Client: What is the starting design, and how does it sit?

Consultant: It is a nanobody against an Actinomycetaceae antibiotic biosynthesis monooxygenase.

Target: MTFVNICALSYPQGAEKMIEERFAHRAEMVDTMEGFRAFKLLRPVEGENRYYVVTEWESEEAFNKYMEWRDTRPDPAKQPQNTGMEITLMNFETVEDTEVAGK

Starting nanobody: QVQLVESGGSLVQPGGSLRLSCAASGRTLSNAIIGWFRQAPGKEREFVAAIYMRTGRTNYADSAKGRFTLSRDNTKNTVYLQMNSLKPDDTAVYYCAAEIRVPGLDDDFIVPYWGQGTQVTVSS

Co-folded model of the target and the binder:
């Protein structure tokens, strides 16, 4: 049973290109973490107006270790830049995971 | 939505103490870095101290080190700044801020939230 974290990003009009370019050039350190399985950036099309940043993990413990590792990085607090964005974090467990046969 | 409410600002004498509180709302605060900034009249806002809500790791500005102590109460989603040995130079509006990190990006792509500020005045 895998663990899925979704970060929903509200964004100001005109920020779409910046968001997508930033994720296209991400450092991919998360890809090296033990228990990491997948990353997706989802652009809203209909029924939702936020970008979804999706990470999938072998377990919640794996995700928590990643987030704790983030706390060990040198990141001295400075005046935060106002991005005009808002964030909602949502956590899930996968209960059904079906492959498409004969792809 | 994250909302931050500061309290505890007051007038105190030099050498005195104050405890500031920042009450935060939001279900994702375990991923947050919550910090204090201050702005004196005519000066730019400056960093004072921050705490990582997941691990309890703290960072202090040089001006705060040894005099100020951060602590947290995760059951109340509240961060406290204990300020001791206060000096007139500590007079400022103190702002609470939260920086919520985006999982999947390991650099400075964060979403900031600010409180309204609380006034601290150190004067005889």
């Amino acid at each position: 049973m895998t663990f899925v974290n979704i970060c929903a990003l509200s964004y100001p009009q005109g920020a779409e290109k910046m968001i997508e370019e930033r994720f296209a050039h991400r450092a991919e350190m998360v890809d090296t973490m033990e228990g990491f399985r997948a990353f997706k950036l989802l652009r809203p099309v209909e029924g939702e107006n936020r970008y979804y940043v999706v990470t999938e993990w072998e377990s919640e413990e794996a995700f928590n270790k990643y987030m704790e590792w983030r706390d060990t990085r040198p990141d001295p607090a400075k005046q935060p830049q106002n991005t005009g964005m808002e964030i909602t974090l949502m956590n899930f467990e996968t209960v059904e995971d079906t492959e498409v046969a004969g792809k | 939505q994250v909302q931050l409410v500061e309290s505890g600002g007051s007038l105190v004498q030099p050498g005195g103490s104050l405890r500031l509180s920042c009450a935060a709302s939001g279900r994702t605060l375990s991923n947050a870095i919550i910090g204090w900034f201050r702005q004196a009249p005519g000066k730019e806002r400056e960093f004072v101290a921050a705490i990582y809500m997941r691990t309890g790791r703290t960072n202090y500005a040089d001006s705060a080190k040894g005099r100020f102590t951060l602590s947290r109460d995760n059951t109340k989603n509240t961060v406290y700044l204990q300020m001791n040995s206060l000096k007139p130079d500590d007079t400022a509006v103190y702002y609470c801020a939260a920086e919520i990190r985006v999982p999947g990006l390991d650099d400075d792509f964060i979403v900031p939230y600010w409180g309204q500020g609380t006034q601290v005045t150190v004067s005889s």

All structures and binding effects here are computed, not observed. Numbering runs sequentially along each chain. CDR3 reaches target strand residues C7, V53 and I87, while its aspartates D107 and D108 pair with target R22. CDR2 meets the target helix around D71, and the framework rests against target P80.

Client: If A50→Y/R57→W/Y113→L were made, would binding suffer?

Consultant: Yes, predicted binding suffers greatly. In the parent, the best design so far, R57 hydrogen-bonds to the target backbone at D71 and R73, and Y113 at I87. The substitutions probably sacrifice those bonds, but no reliable pose emerges to confirm it.

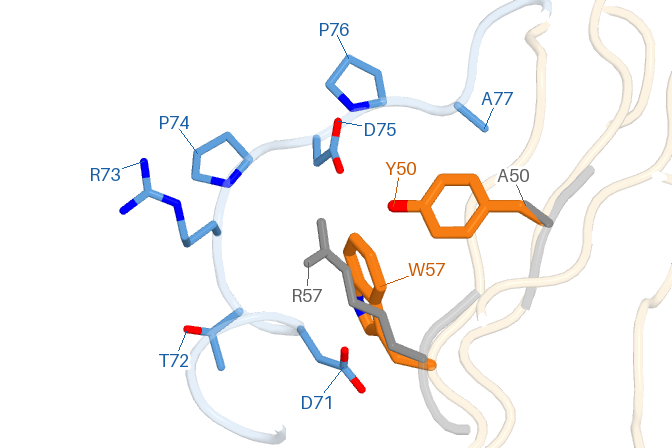
A50→Y/R57→W overlaid on the parent's pose near target D71–A77, with old side chains gray, new ones orange and target residues blue. Only one of the repeated predictions is pictured each time, with dashes for its possible hydrogen bonds; the text follows the consensus of the predictions, so the two can differ.

Client: Characterise the effect of R101→V/V102→L/F109→D.

Consultant: Unfavourable: modelled binding declines. Position 101 loses its salt bridge to target D71, and leucine 102 reaches target L9 and I87 but leaves V53. Aspartate 109 pairs with target R22, which may not repay the lost packing on M18, F23 and M85.

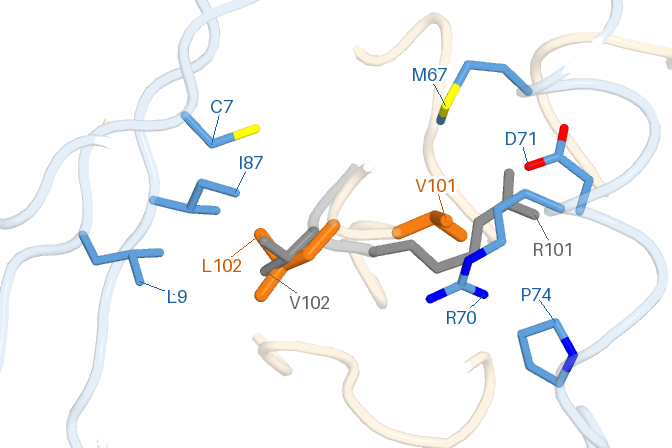
R101→V/V102→L near target C7, L9, M67 and R70.

Client: Does N31→M/D108→Y/Y113→R damage the interface?

Consultant: Yes, binding is expected to suffer. Methionine 31 trades target M67 for F63, and position 108 loses its salt bridge to target R22. Arginine 113 pairs with target E86 but gives up the tyrosine's packing and bond to I87.

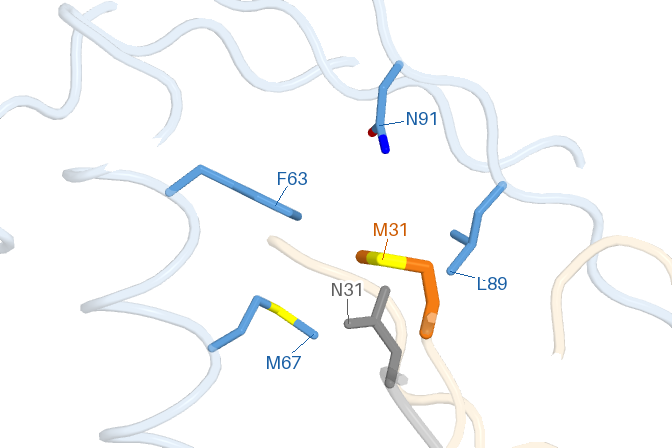
N31→M near target F63, M67 and L89.

Client: Quick check on V102→L/D106→S/D108→W: gain, loss, or wash?

Consultant: A large predicted loss, with no dependable pose. The variant enlarges a valine lodged against target C7 and V53 and removes two negative charges near target arginines. Either could matter.

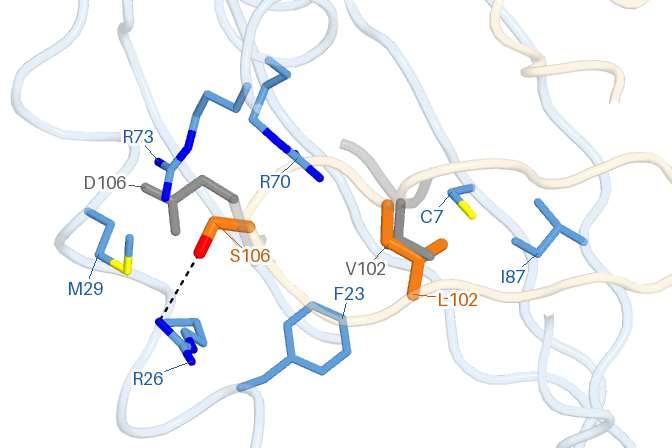
V102→L/D106→S near target C7, R26, R70 and R73.

Client: Would binding suffer with E99→L/L105→M/I110→N?

Consultant: No, predicted binding improves greatly, and this becomes the parent. Leucine 99 keeps the contact with target P80 without placing a charge against its nonpolar ring. Methionine 105 stays on target F23 and trades R26 for R22. Position 110, formerly just grazing the target, now hydrogen-bonds to its Q81 and N82. No single substitution can claim the gain.

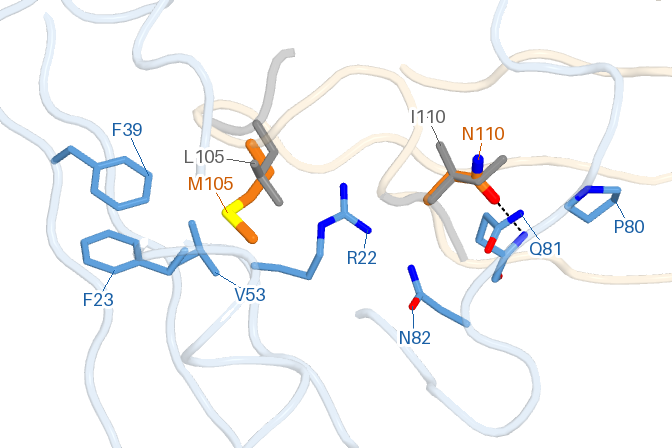
L105→M/I110→N near target R22, F23, Q81 and N82.

Client: How would you characterise T28→F/D106→L/F109→I?

Consultant: Strongly unfavourable in the prediction. Phenylalanine 28 extends to target M90 and N91, but leucine 106 cannot make the aspartate's bond to the backbone of target A27. Isoleucine 109 retains only target R22, losing L9, N82 and M85, so greasiness alone seems insufficient there.

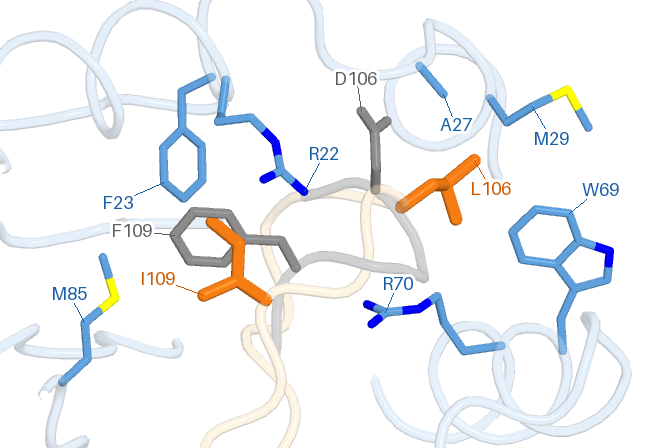
D106→L/F109→I near target R22, A27, M29 and M85.

Client: Can you tell me whether V102→D/G104→W/V111→F harms the interface?

Consultant: Yes, predicted binding falls sharply, and the pose is uncertain. Aspartate 102 would put charge against nonpolar target C7 and V53. Added bulk may also crowd target Y66, which G104 bonds through its backbone, or the M85–I87 stretch beside binder V111.

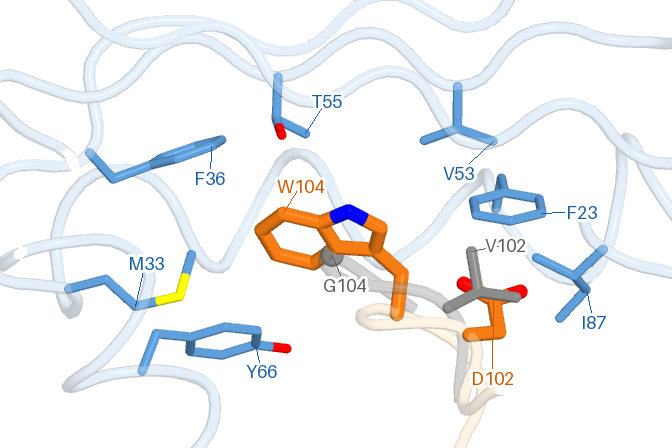
V102→D/G104→W near target F23, V53 and Y66.

Client: R101→S/F109→D/V111→N: gain, loss, or wash?

Consultant: A heavy computed loss, without a trustworthy pose. Serine cannot keep the salt bridge to target D71, and polar replacements at 109 and 111 plausibly undo hydrophobic packing around target M85.

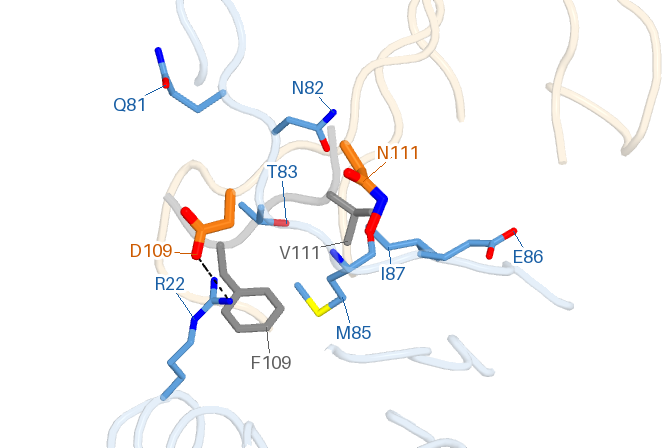
F109→D/V111→N near target R22, M85 and I87.

Client: If Y52→V/T55→S/R101→L were made, would binding suffer?

Consultant: No, it is predicted to improve, giving a new parent. Leucine 101 lies against target M67, R70 and D71, giving up a salt bridge but removing a positive charge beside R70. That relief may help, though the earlier valine and serine variants removed the charge too, so fit or accompanying substitutions must matter. Valine 52 still touches target D71, while serine 55 has no lasting contact.

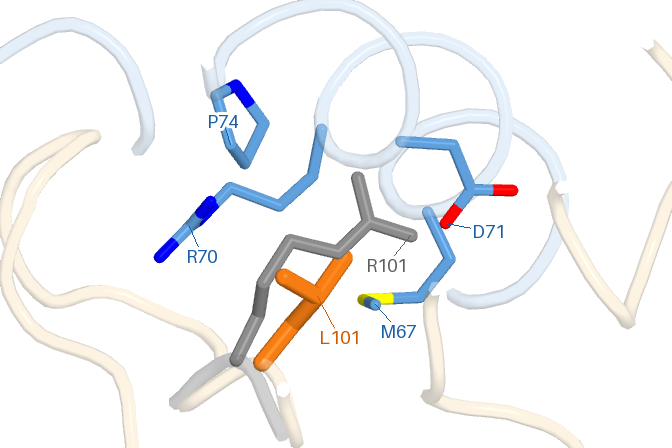
R101→L near target M67, R70, D71 and P74.

Client: Characterise V52→A/R54→K/A97→L.

Consultant: Favourable: modelled binding improves, and all three carry forward. Lysine 54 exchanges a salt bridge to target D71 for hydrogen bonds to N64 and D71, and adds packing on E68. Alanine 52 still meets target D71, perhaps letting CDR2 settle closer. Leucine 97 rests on target P80, which alanine hardly reached.

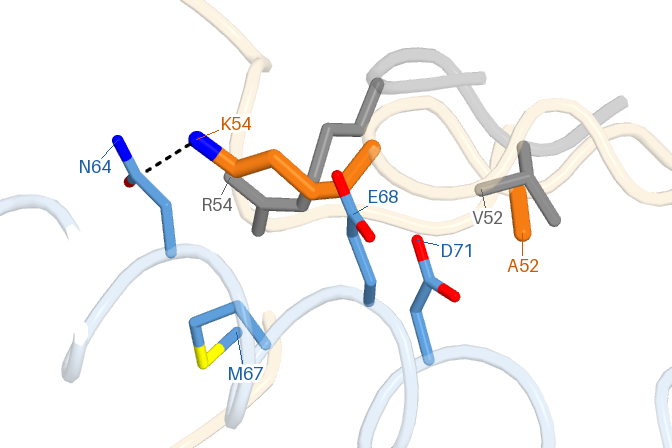
V52→A/R54→K near target N64, M67, E68 and D71.

Client: Does L99→P/D106→E/D107→S damage the interface?

Consultant: Yes, severely in the prediction, and no convincing pose remains. The parent's D106 bonds to target R22, A27 and R70, an arrangement glutamate may be too long for. Serine 107 forfeits a salt bridge to target R73, and proline may distort CDR3.

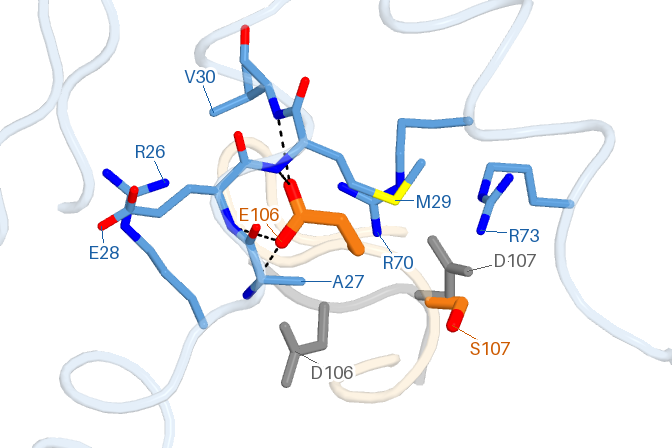
D106→E/D107→S near target R26, A27, R70 and R73.

Client: Gain, loss, or wash for N31→K/A52→I/N110→Y?

Consultant: A large predicted loss. Lysine 31 leaves target M67. Tyrosine 110 reaches target P74 and N82 but drops the asparagine's bond to R70. Isoleucine 52 still touches target D71, yet binder K54 loses its bond to target N64, possibly through crowding.

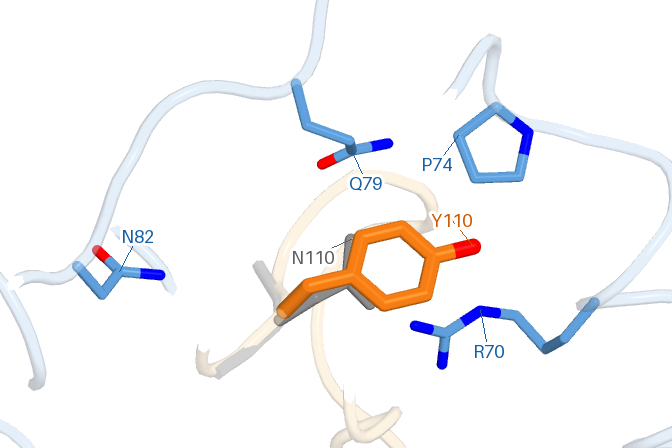
N110→Y near target R70, P74, Q79 and N82.

Client: Would L99→F/D106→E/Y113→L make binding suffer?

Consultant: Yes, modelled binding drops steeply. Phenylalanine 99 adds target P76, but glutamate 106 shifts toward target M29, V30 and Y66, abandoning R22 and A27. Leucine 113 loses the tyrosine's hold on target E86 and I87.

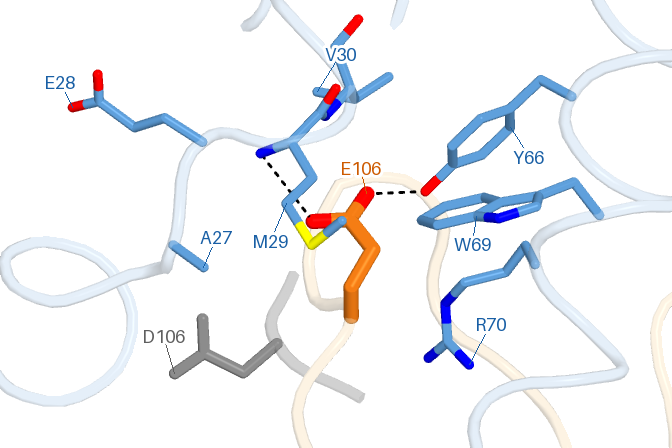
D106→E near target A27, M29, V30 and Y66.

Client: Characterise K54→R/L101→P/D107→P.

Consultant: Unfavourable: predicted binding weakens. Positions 54 and 101 both lose target D71. Proline 107 replaces the salt bridge to target R73 with packing on M29, W69 and R73.

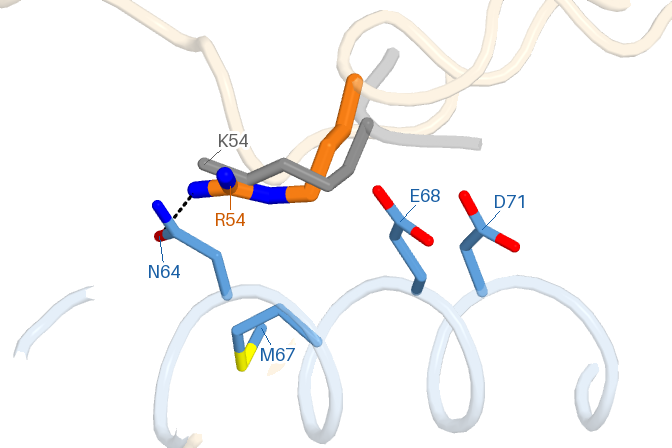
K54→R near target N64, M67, E68 and D71.

Client: Is M53→Q/M105→G/D107→P damaging?

Consultant: No, binding is expected to hold about level, and the parent stays. Position 53 hardly meets the target either way. Glycine 105 sheds packing on target R22, F23, F39 and V53, and proline 107 loses the salt bridge to target R73. Binder V102 and F109 pick up target F23, which may compensate.

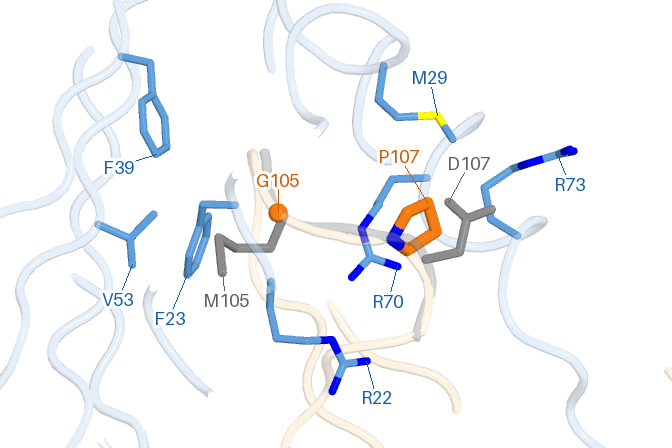
M105→G/D107→P near target F23, M29, V53 and R73.

Client: R27→T/K54→R/I100→S: gain, loss, or wash?

Consultant: A predicted loss. Threonine 27 and serine 100 both let go of target L89, one losing a backbone bond and the other hydrophobic packing. Arginine 54 keeps target N64 but again misses D71.

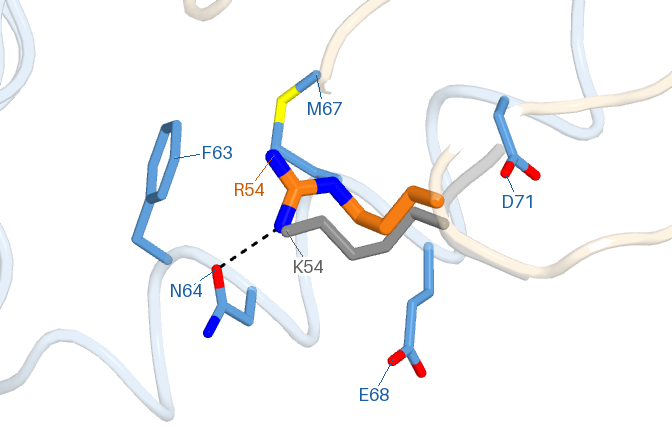
K54→R near target N64, M67, E68 and D71.

Client: Which design is best overall?

Consultant: The one carrying V52→A/R54→K/A97→L on top of the earlier T55→S, R101→L and E99→L/L105→M/I110→N. Its modelled interface is confident, and its predicted binding is far better than the start's.

Final nanobody: QVQLVESGGSLVQPGGSLRLSCAASGRTLSNAIIGWFRQAPGKEREFVAAIAMKSGRTNYADSAKGRFTLSRDNTKNTVYLQMNSLKPDDTAVYYCLALILVPGMDDDFNVPYWGQGTQVTVSS

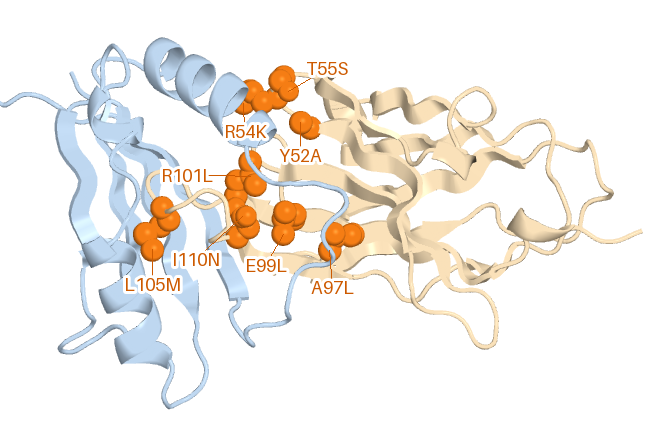
The final complex, target pale blue and binder pale orange, with side chains that differ from the start as orange spheres.

Client: What does this target want from a binder?

Consultant: The predictions favor a closely fitted, largely hydrophobic CDR3: V102 against target C7 and V53, F109 and V111 on target M85, I100 on target I87 and L89, L101 beside target M67 and R70, and leucines 97 and 99 on target P80. For polar contacts, they favor D106 by target R22 and A27, N110 by target R70, and Y113 along target E86 and I87. In CDR2, they favor a small residue at 52 and lysine at 54, spanning target N64 and D71.

Binder positions 53, 105 and 107 look more forgiving. Avoid charge or extra bulk at 102, polar or smaller residues at 109, and replacing D106 or Y113. Since substitutions always came in groups, each of these preferences is an inference.